Researcher: The target is a glutaredoxin domain-containing protein from Rhabditina.

Target sequence: MGGVTSKVNVDVVQEQVKKDPVVMYTKNSCTFCNKAKDLFSDVKVAYKEVNLDSLKEAQPQDYLGIVNGLVYTTRQTSVPQIFICGRFVGGFTELEALRNAGHLFEAIAQCTGENAPQE

Starting binder: PSEDEELEQLKEILITILKQDAGLDEEQAEDIIEFIEENPDNPEEVAAAVASLFNEDSFMGDLFVEVVLAYMEALKERQEQ

Here is the predicted structure of the unmutated complex.
């Protein structure tokens, strides 16, 4: 976990978002986080959830650096923050737009090698 | 990151939070940064003043205070070198 004690830990965030094809940062009591989860369930896409409230409780000394790294990376302060193949997509609105445009599975395939569902 | 790089990153994070969660424009956010920079020896007073920009329920309001304290500590250390 290199750099986890710094006040802005961009490297840890970059490593984390690349470990799974879809990574979503959330908080408790987050309506749009639940909508994003529903969308992923509807289209049967697996995702890694990083709940920031759980992170603060489990890793209090690393929390600030990781959240700062996230905000610095995305320039967004709200949740959910969704990454596909290590690339920031946005929140629920941007995820929904990506699905509605027919590009969601194409984006995931960039790091999984799986094609979009057949026609 | 280097100490200078981390200081700049903290500043950019502060500006981001001010603009998105306190509703400030770029100039207003930079004025808040200048206020922080001009008061390096008064961290409690500065933190209290900037906390008033946010609603009590703001997730980023609590984070912002911690980032301000980290930024001020880094500034003080650089000035003492």
């Amino acid at each position: 976990m290199g750099g986890v004690t710094s006040k802005v830990n961009v490297d840890v965030v970059q490593e984390q978002v690349k470990k799974d094809p879809v990574v979503m940062y959330t908080k408790n009591s987050c309506t749009f986080c639940n909508k994003a989860k529903d969308l992923f369930s509807d289209v049967k896409v697996a995702y890694k959830e990083v709940n920031l409230d759980s992170l603060k409780e489990a890793q209090p000394q690393d929390y600030l650096g990781i959240v700062n790294g996230l905000v610095y990376t995305t320039r967004q302060t709200s949740v959910p923050q969704i990454f596909i193949c290590g690339r920031f997509v946005g929140g629920f609105t941007e995820l929904e737009a990506l699905r509605n445009a027919g590009h969601l599975f194409e984006a995931i395939a960039q790091c999984t090698g799986e094609n979009a569902p057949q026609e | 990151p280097s100490e200078d790089e981390e200081l700049e990153q903290l500043k950019e994070i502060l500006i981001t939070i001010l603009k998105q969660d306190a509703g400030l424009d770029e100039e207003q956010a930079e004025d808040i940064i200048e206020f922080i920079e001009e008061n390096p020896d008064n961290p409690e007073e500065v933190a209290a003043a900037v906390a008033s920009l946010f609603n009590e329920d703001s997730f980023m309001g609590d984070l912002f205070v911690e980032v301000v304290l980290a930024y001020m500590e880094a500034l003080k250390e650089r000035q003492e070198q």

Modeller: All structures and outcomes here are computed predictions, not experimental measurements.

Researcher: Describe the change in predicted affinity resulting from Q20H.

Modeller: Predicted affinity holds steady. In the binder's first helix, Q20 hydrogen-bonds to the backbone of target loop residues R75 and T77, and also bonds to and rests against the T77 side chain. Histidine keeps the R75 bond and the packing but gives up hydrogen bonding to T77, which suggests that part is dispensable. The starting design remains the parent.

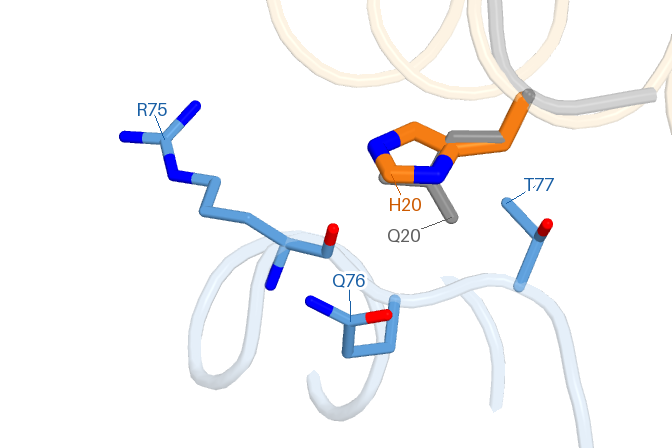
Q20H beside target R75, Q76 and T77, with the old side chain in gray, the new one in orange and target residues in blue. Dashes in these pictures mark polar contacts in a single prediction; a bond that most other predictions lack is treated as absent in the text.

Researcher: Does E12D+I17K disrupt the binder's association with the target?

Modeller: Yes, association is predicted to suffer. In helix 1, the shorter D12 keeps the salt bridge to target R75 but loses the packing against Y72. K17 lies against target T77, which isoleucine only grazed. The binder shifts, gaining backbone hydrogen bonds to T77 while its Q9 and I13 leave target V8. Either mutation could be responsible, and neither is kept.

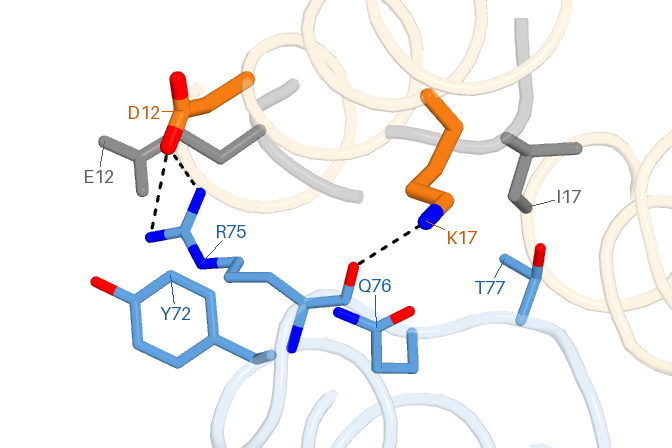
E12D+I17K with target Y72, R75, Q76 and T77.

Researcher: Is binding to the target lower or higher after L10F?

Modeller: Far lower, by prediction. Leucine at this helix 1 position sits against target K7 and V8, and so does phenylalanine, so the contacts don't explain the loss. The rigid ring may fit this loop less comfortably than leucine does. The parent keeps L10.

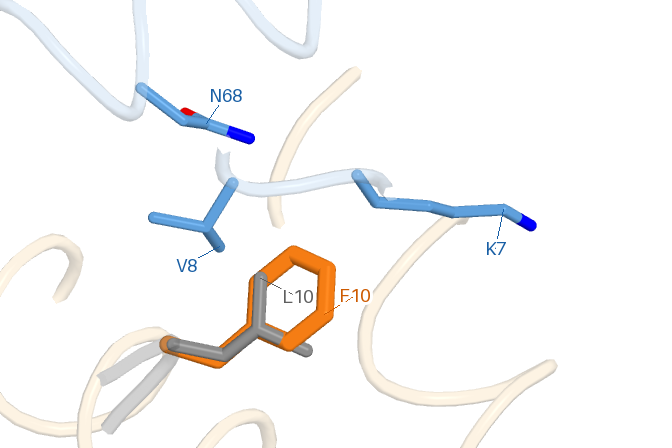
L10F with target K7, V8 and N68.

Researcher: Could E6Y weaken the interaction with the target?

Modeller: Yes, it is expected to weaken it greatly. E6, early in helix 1, lies along target K7 and hydrogen-bonds to its backbone. Tyrosine instead meets target V8, V10 and Y72, with the binder in a different pose. The ring may favor that hydrophobic patch at the expense of the original arrangement. This candidate is dropped.

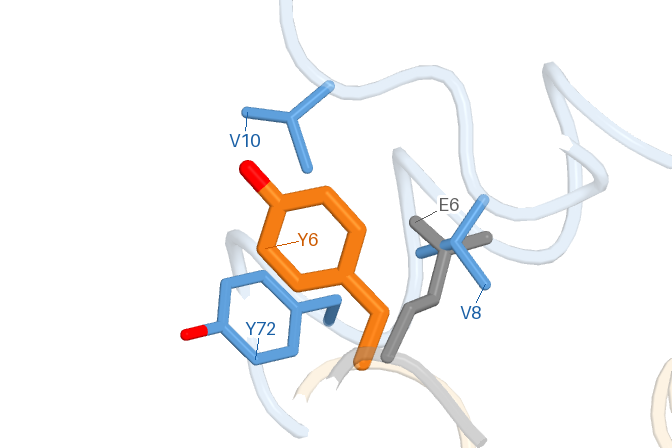
E6Y with target V8, V10 and Y72, the old binder superimposed on the new pose.

Researcher: Explain how I13H+F59E changes binding.

Modeller: It erodes predicted binding. I13 in helix 1 nestles among target V8, N68 and Y72; histidine hydrogen-bonds to N68 and touches V71 and Y72, but leaves V8. In helix 4, F59 leans on target K27, whereas glutamate finds no lasting partner despite its opposite charge. The pose shifts, and binder E6 loses target K7. Lost hydrophobic packing is a plausible cause at either site. The parent stands.

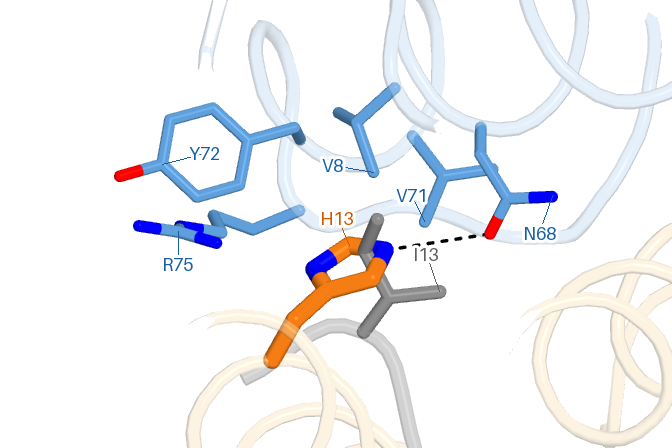
I13H with target V8, N68, V71, Y72 and R75.

Researcher: Is the I17N candidate going to bind the target worse?

Modeller: Yes, far worse in the prediction. Asparagine gains a hydrogen bond to target T77, which I17 only brushed, but the binder shifts, separating its Q9 from target V8 and its E12 from target Y72. Isoleucine may help hold helix 1 in place, a job that suits neither asparagine nor the earlier lysine. I17 stays.

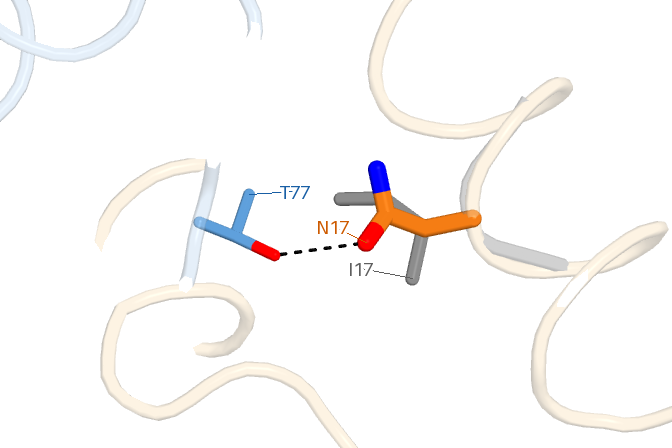
I17N with target T77, the old binder superimposed on the new pose.

Researcher: How does predicted affinity change with V67T?

Modeller: It rises. Binder V67, in helix 4, makes only glancing contact with target L64 and N68. Threonine is about the same size but replaces a methyl with a hydroxyl, and it hydrogen-bonds to N68. The gain probably comes from giving that amide on the target's helix a partner without adding bulk. This candidate becomes the parent.

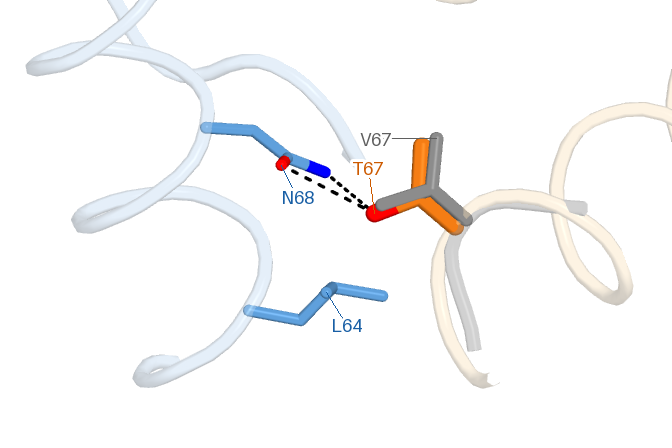
V67T with target L64 and N68.

Researcher: Does Q9M+K11R disrupt association?

Modeller: No, modelled association is essentially unaffected. In helix 1, methionine retains the contacts of Q9 with target V8 and Y72 and also reaches V10. Position 11 has no persistent target contact as either lysine or arginine. The extra hydrophobic contact brings no evident benefit, so neither mutation is carried forward.

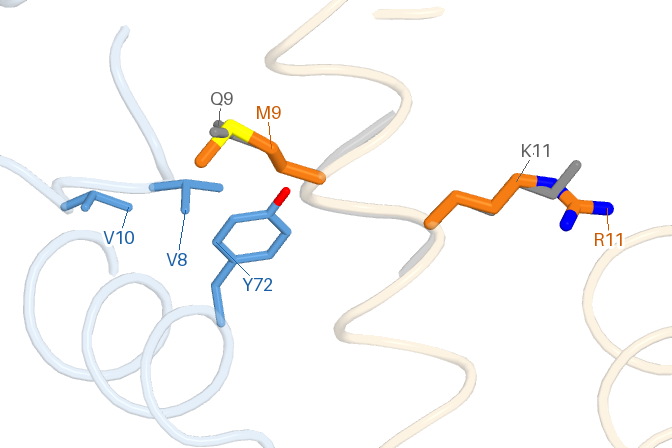
Q9M+K11R with target V8, V10 and Y72.

Researcher: Is binding lower or higher after L10Y+L63V?

Modeller: Predicted binding is higher. Y10 still lies against target K7 and V8 and adds a hydrogen bond to the K7 backbone. In helix 4, the smaller V63 keeps leucine's contact with target V67. Binder E6 trades its hydrogen bonds to target S6 and K7 for packing against S6, and binder E77 now meets target V4.

Since phenylalanine fared so poorly at position 10, the tyrosine hydroxyl may be what makes a ring acceptable there. However, that comparison involves a different parent, and L63V may contribute too. Both mutations join V67T in the new parent.

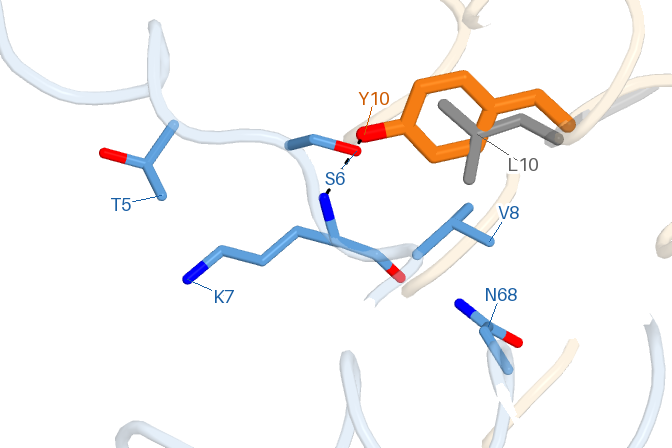
L10Y with target T5, S6, K7, V8 and N68.

Researcher: Could Y10S+T67I weaken the interaction?

Modeller: Yes, the prediction is a much weaker one. Serine at position 10 loses target K7 and scarcely reaches V8. Isoleucine at 67 rests against target L64 but has no hydroxyl to offer N68. The binder's V63 and E77 also lose their packing, and a new salt bridge from its E66 to target K56 apparently cannot compensate. The loss can't be divided between the mutations, and both are discarded.

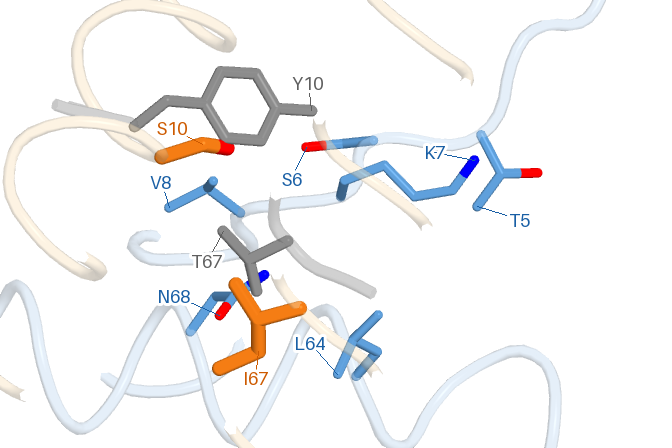
Y10S+T67I with target T5, S6, K7, V8, L64 and N68.

Researcher: Briefly, how does F59Y change binding?

Modeller: It leaves predicted binding as it is. In this parent, F59 touches target K27 and L52. Tyrosine keeps K27, loses L52 and hydrogen-bonds to the backbone of target T77. The polar gain may simply offset the hydrophobic loss. The parent retains F59.

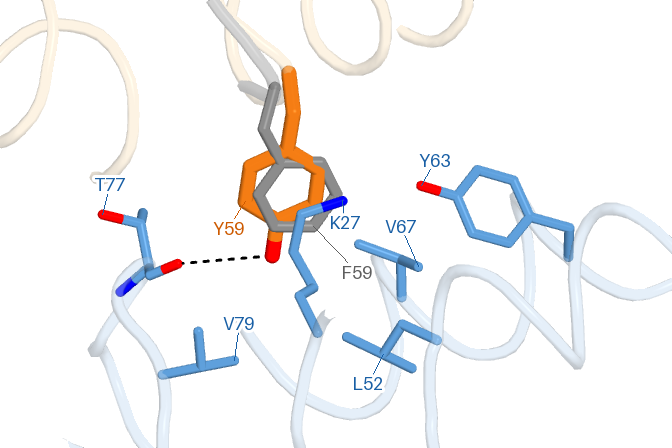
F59Y with target K27, L52, Y63, V67, T77 and V79.

Researcher: Is the E6Q+E73Q candidate going to bind worse?

Modeller: No, it is predicted to bind about equally. Binder E6 now only rests against target S6, and glutamine loosens that contact. Position 73, in helix 4, has no stable contact with the target either way. Neither negative charge seems important in this parent, which stays unchanged.

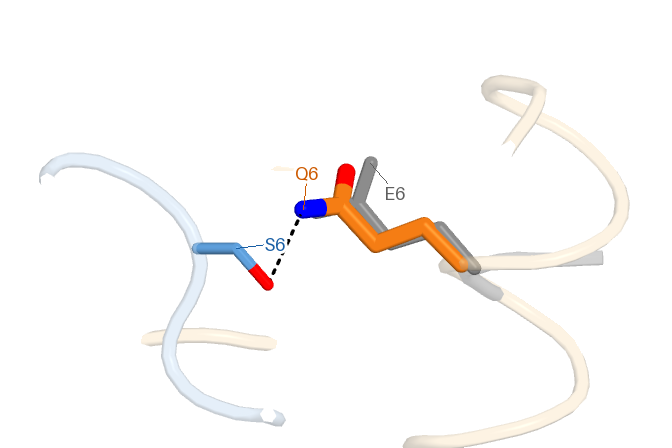
E6Q with target S6.

Researcher: Describe what A51L does to predicted affinity.

Modeller: It stays level. Position 51 is in helix 3, and neither alanine nor leucine engages the target steadily. Elsewhere, binder Q20 meets target Q76, M60 meets target V67 and D62 forms a salt bridge with target K56, while binder E77 leaves target V4. These indirect changes bring no net advantage, and the mutation is not kept.

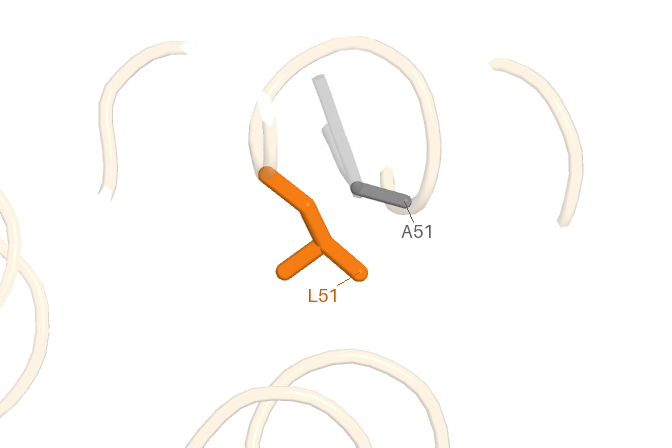
A51L, with no target residue near enough to be drawn.

Researcher: Does I17L+E73Q disrupt association with the target?

Modeller: Yes, computed association is weaker. Leucine skims target T77 just as isoleucine does, and position 73 still has no steady partner. Other binder residues even gain contacts with target K56, Y63 and V67, so the contacts don't account for the decline. Because E73Q was tolerated alongside E6Q, suspicion falls on I17L, though it is not isolated here. Isoleucine's particular branching may matter as well as its hydrophobicity. The parent stands.

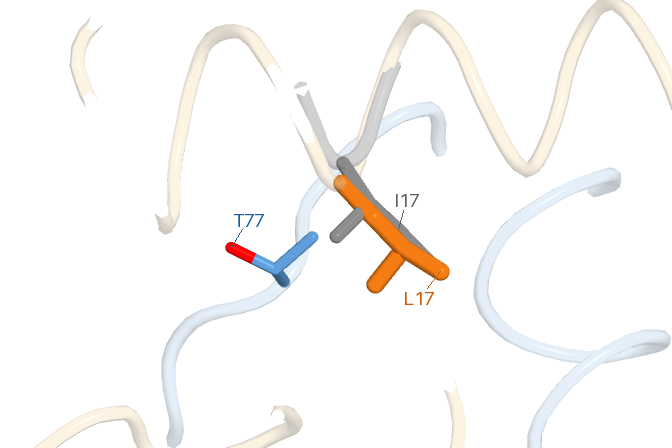
I17L with target T77.

Researcher: Is binding lower or higher after E66D+E77Y?

Modeller: Neither; it is predicted to be essentially the same. Both positions are in helix 4. The shorter D66 still reaches target L64, and Y77 keeps the contact with target V4 while extending to G3. Covering more of the target's N-terminal loop seems to add little, and neither mutation is adopted.

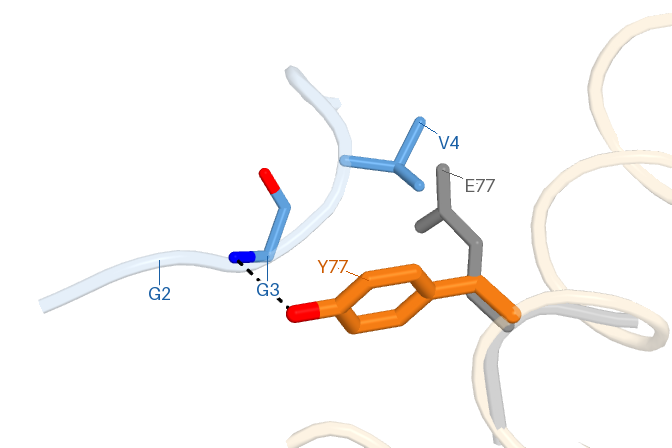
E77Y with target G2, G3 and V4.

Researcher: Could E66W weaken the interaction?

Modeller: Unlikely; it is expected to stay similar. Tryptophan lies against target L64, as glutamate does, and finds no further partner. With both a short acid and a large aromatic tolerated, binder position 66 appears undemanding. The parent keeps E66.

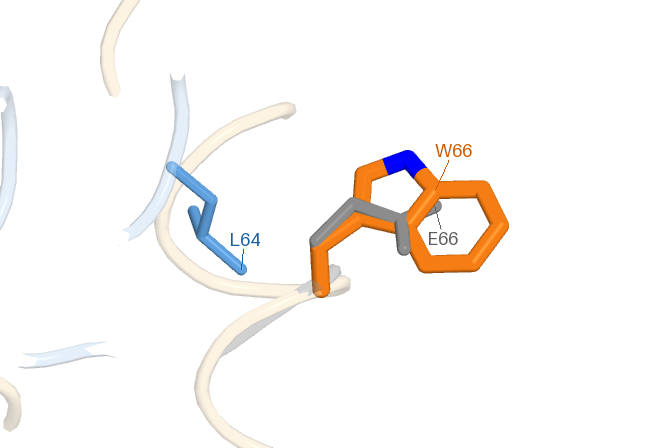
E66W with target L64.

Researcher: Which design is best overall?

Modeller: The one carrying L10Y+L63V+T67 in place of V67, that is, V67T followed by L10Y+L63V. It is predicted to bind far better than the starting design, and its interface is modelled with confidence.

Final binder: PSEDEELEQYKEILITILKQDAGLDEEQAEDIIEFIEENPDNPEEVAAAVASLFNEDSFMGDVFVETVLAYMEALKERQEQ

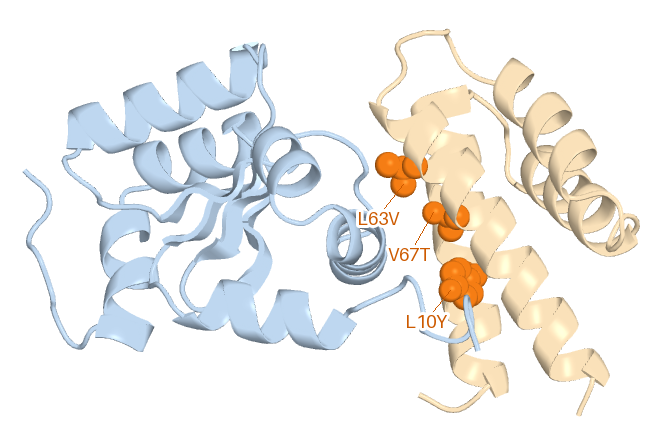
The final complex, with the target in pale blue, the binder in pale orange and side chains that differ from the start as orange spheres.

Researcher: What does this target want from a binder?

Modeller: The predictions favor an interface built from helices 1 and 4, with hydrogen bonds added where they preserve the packing. The clearest case is a small hydroxyl side chain, threonine, at binder position 67, facing target N68. They also favor tyrosine at 10, against target K7 and V8 and bonded to the K7 backbone, together with valine at 63 against target V67.

Around these, the best design keeps hydrophobic I13 on target V8, N68, V71 and Y72, and an aromatic ring at 59 on target K27. Its E12 is long enough to reach both target Y72 and R75, its T16 rests on target V71 and R75, and its polar Q20 and D21 hydrogen-bond to target T77. Isoleucine is favored at 17 even though it hardly contacts the target.

The predictions argue against tyrosine at binder position 6, phenylalanine at 10 and asparagine at 17, and against making 13 and 59 polar together or replacing Y10 and T67 together. Positions 9, 11, 20, 51, 66, 73 and 77 can accept substitutions, though with no predicted gain. A new contact alone is no promise of tighter predicted binding, especially when the binder moves out of its pose.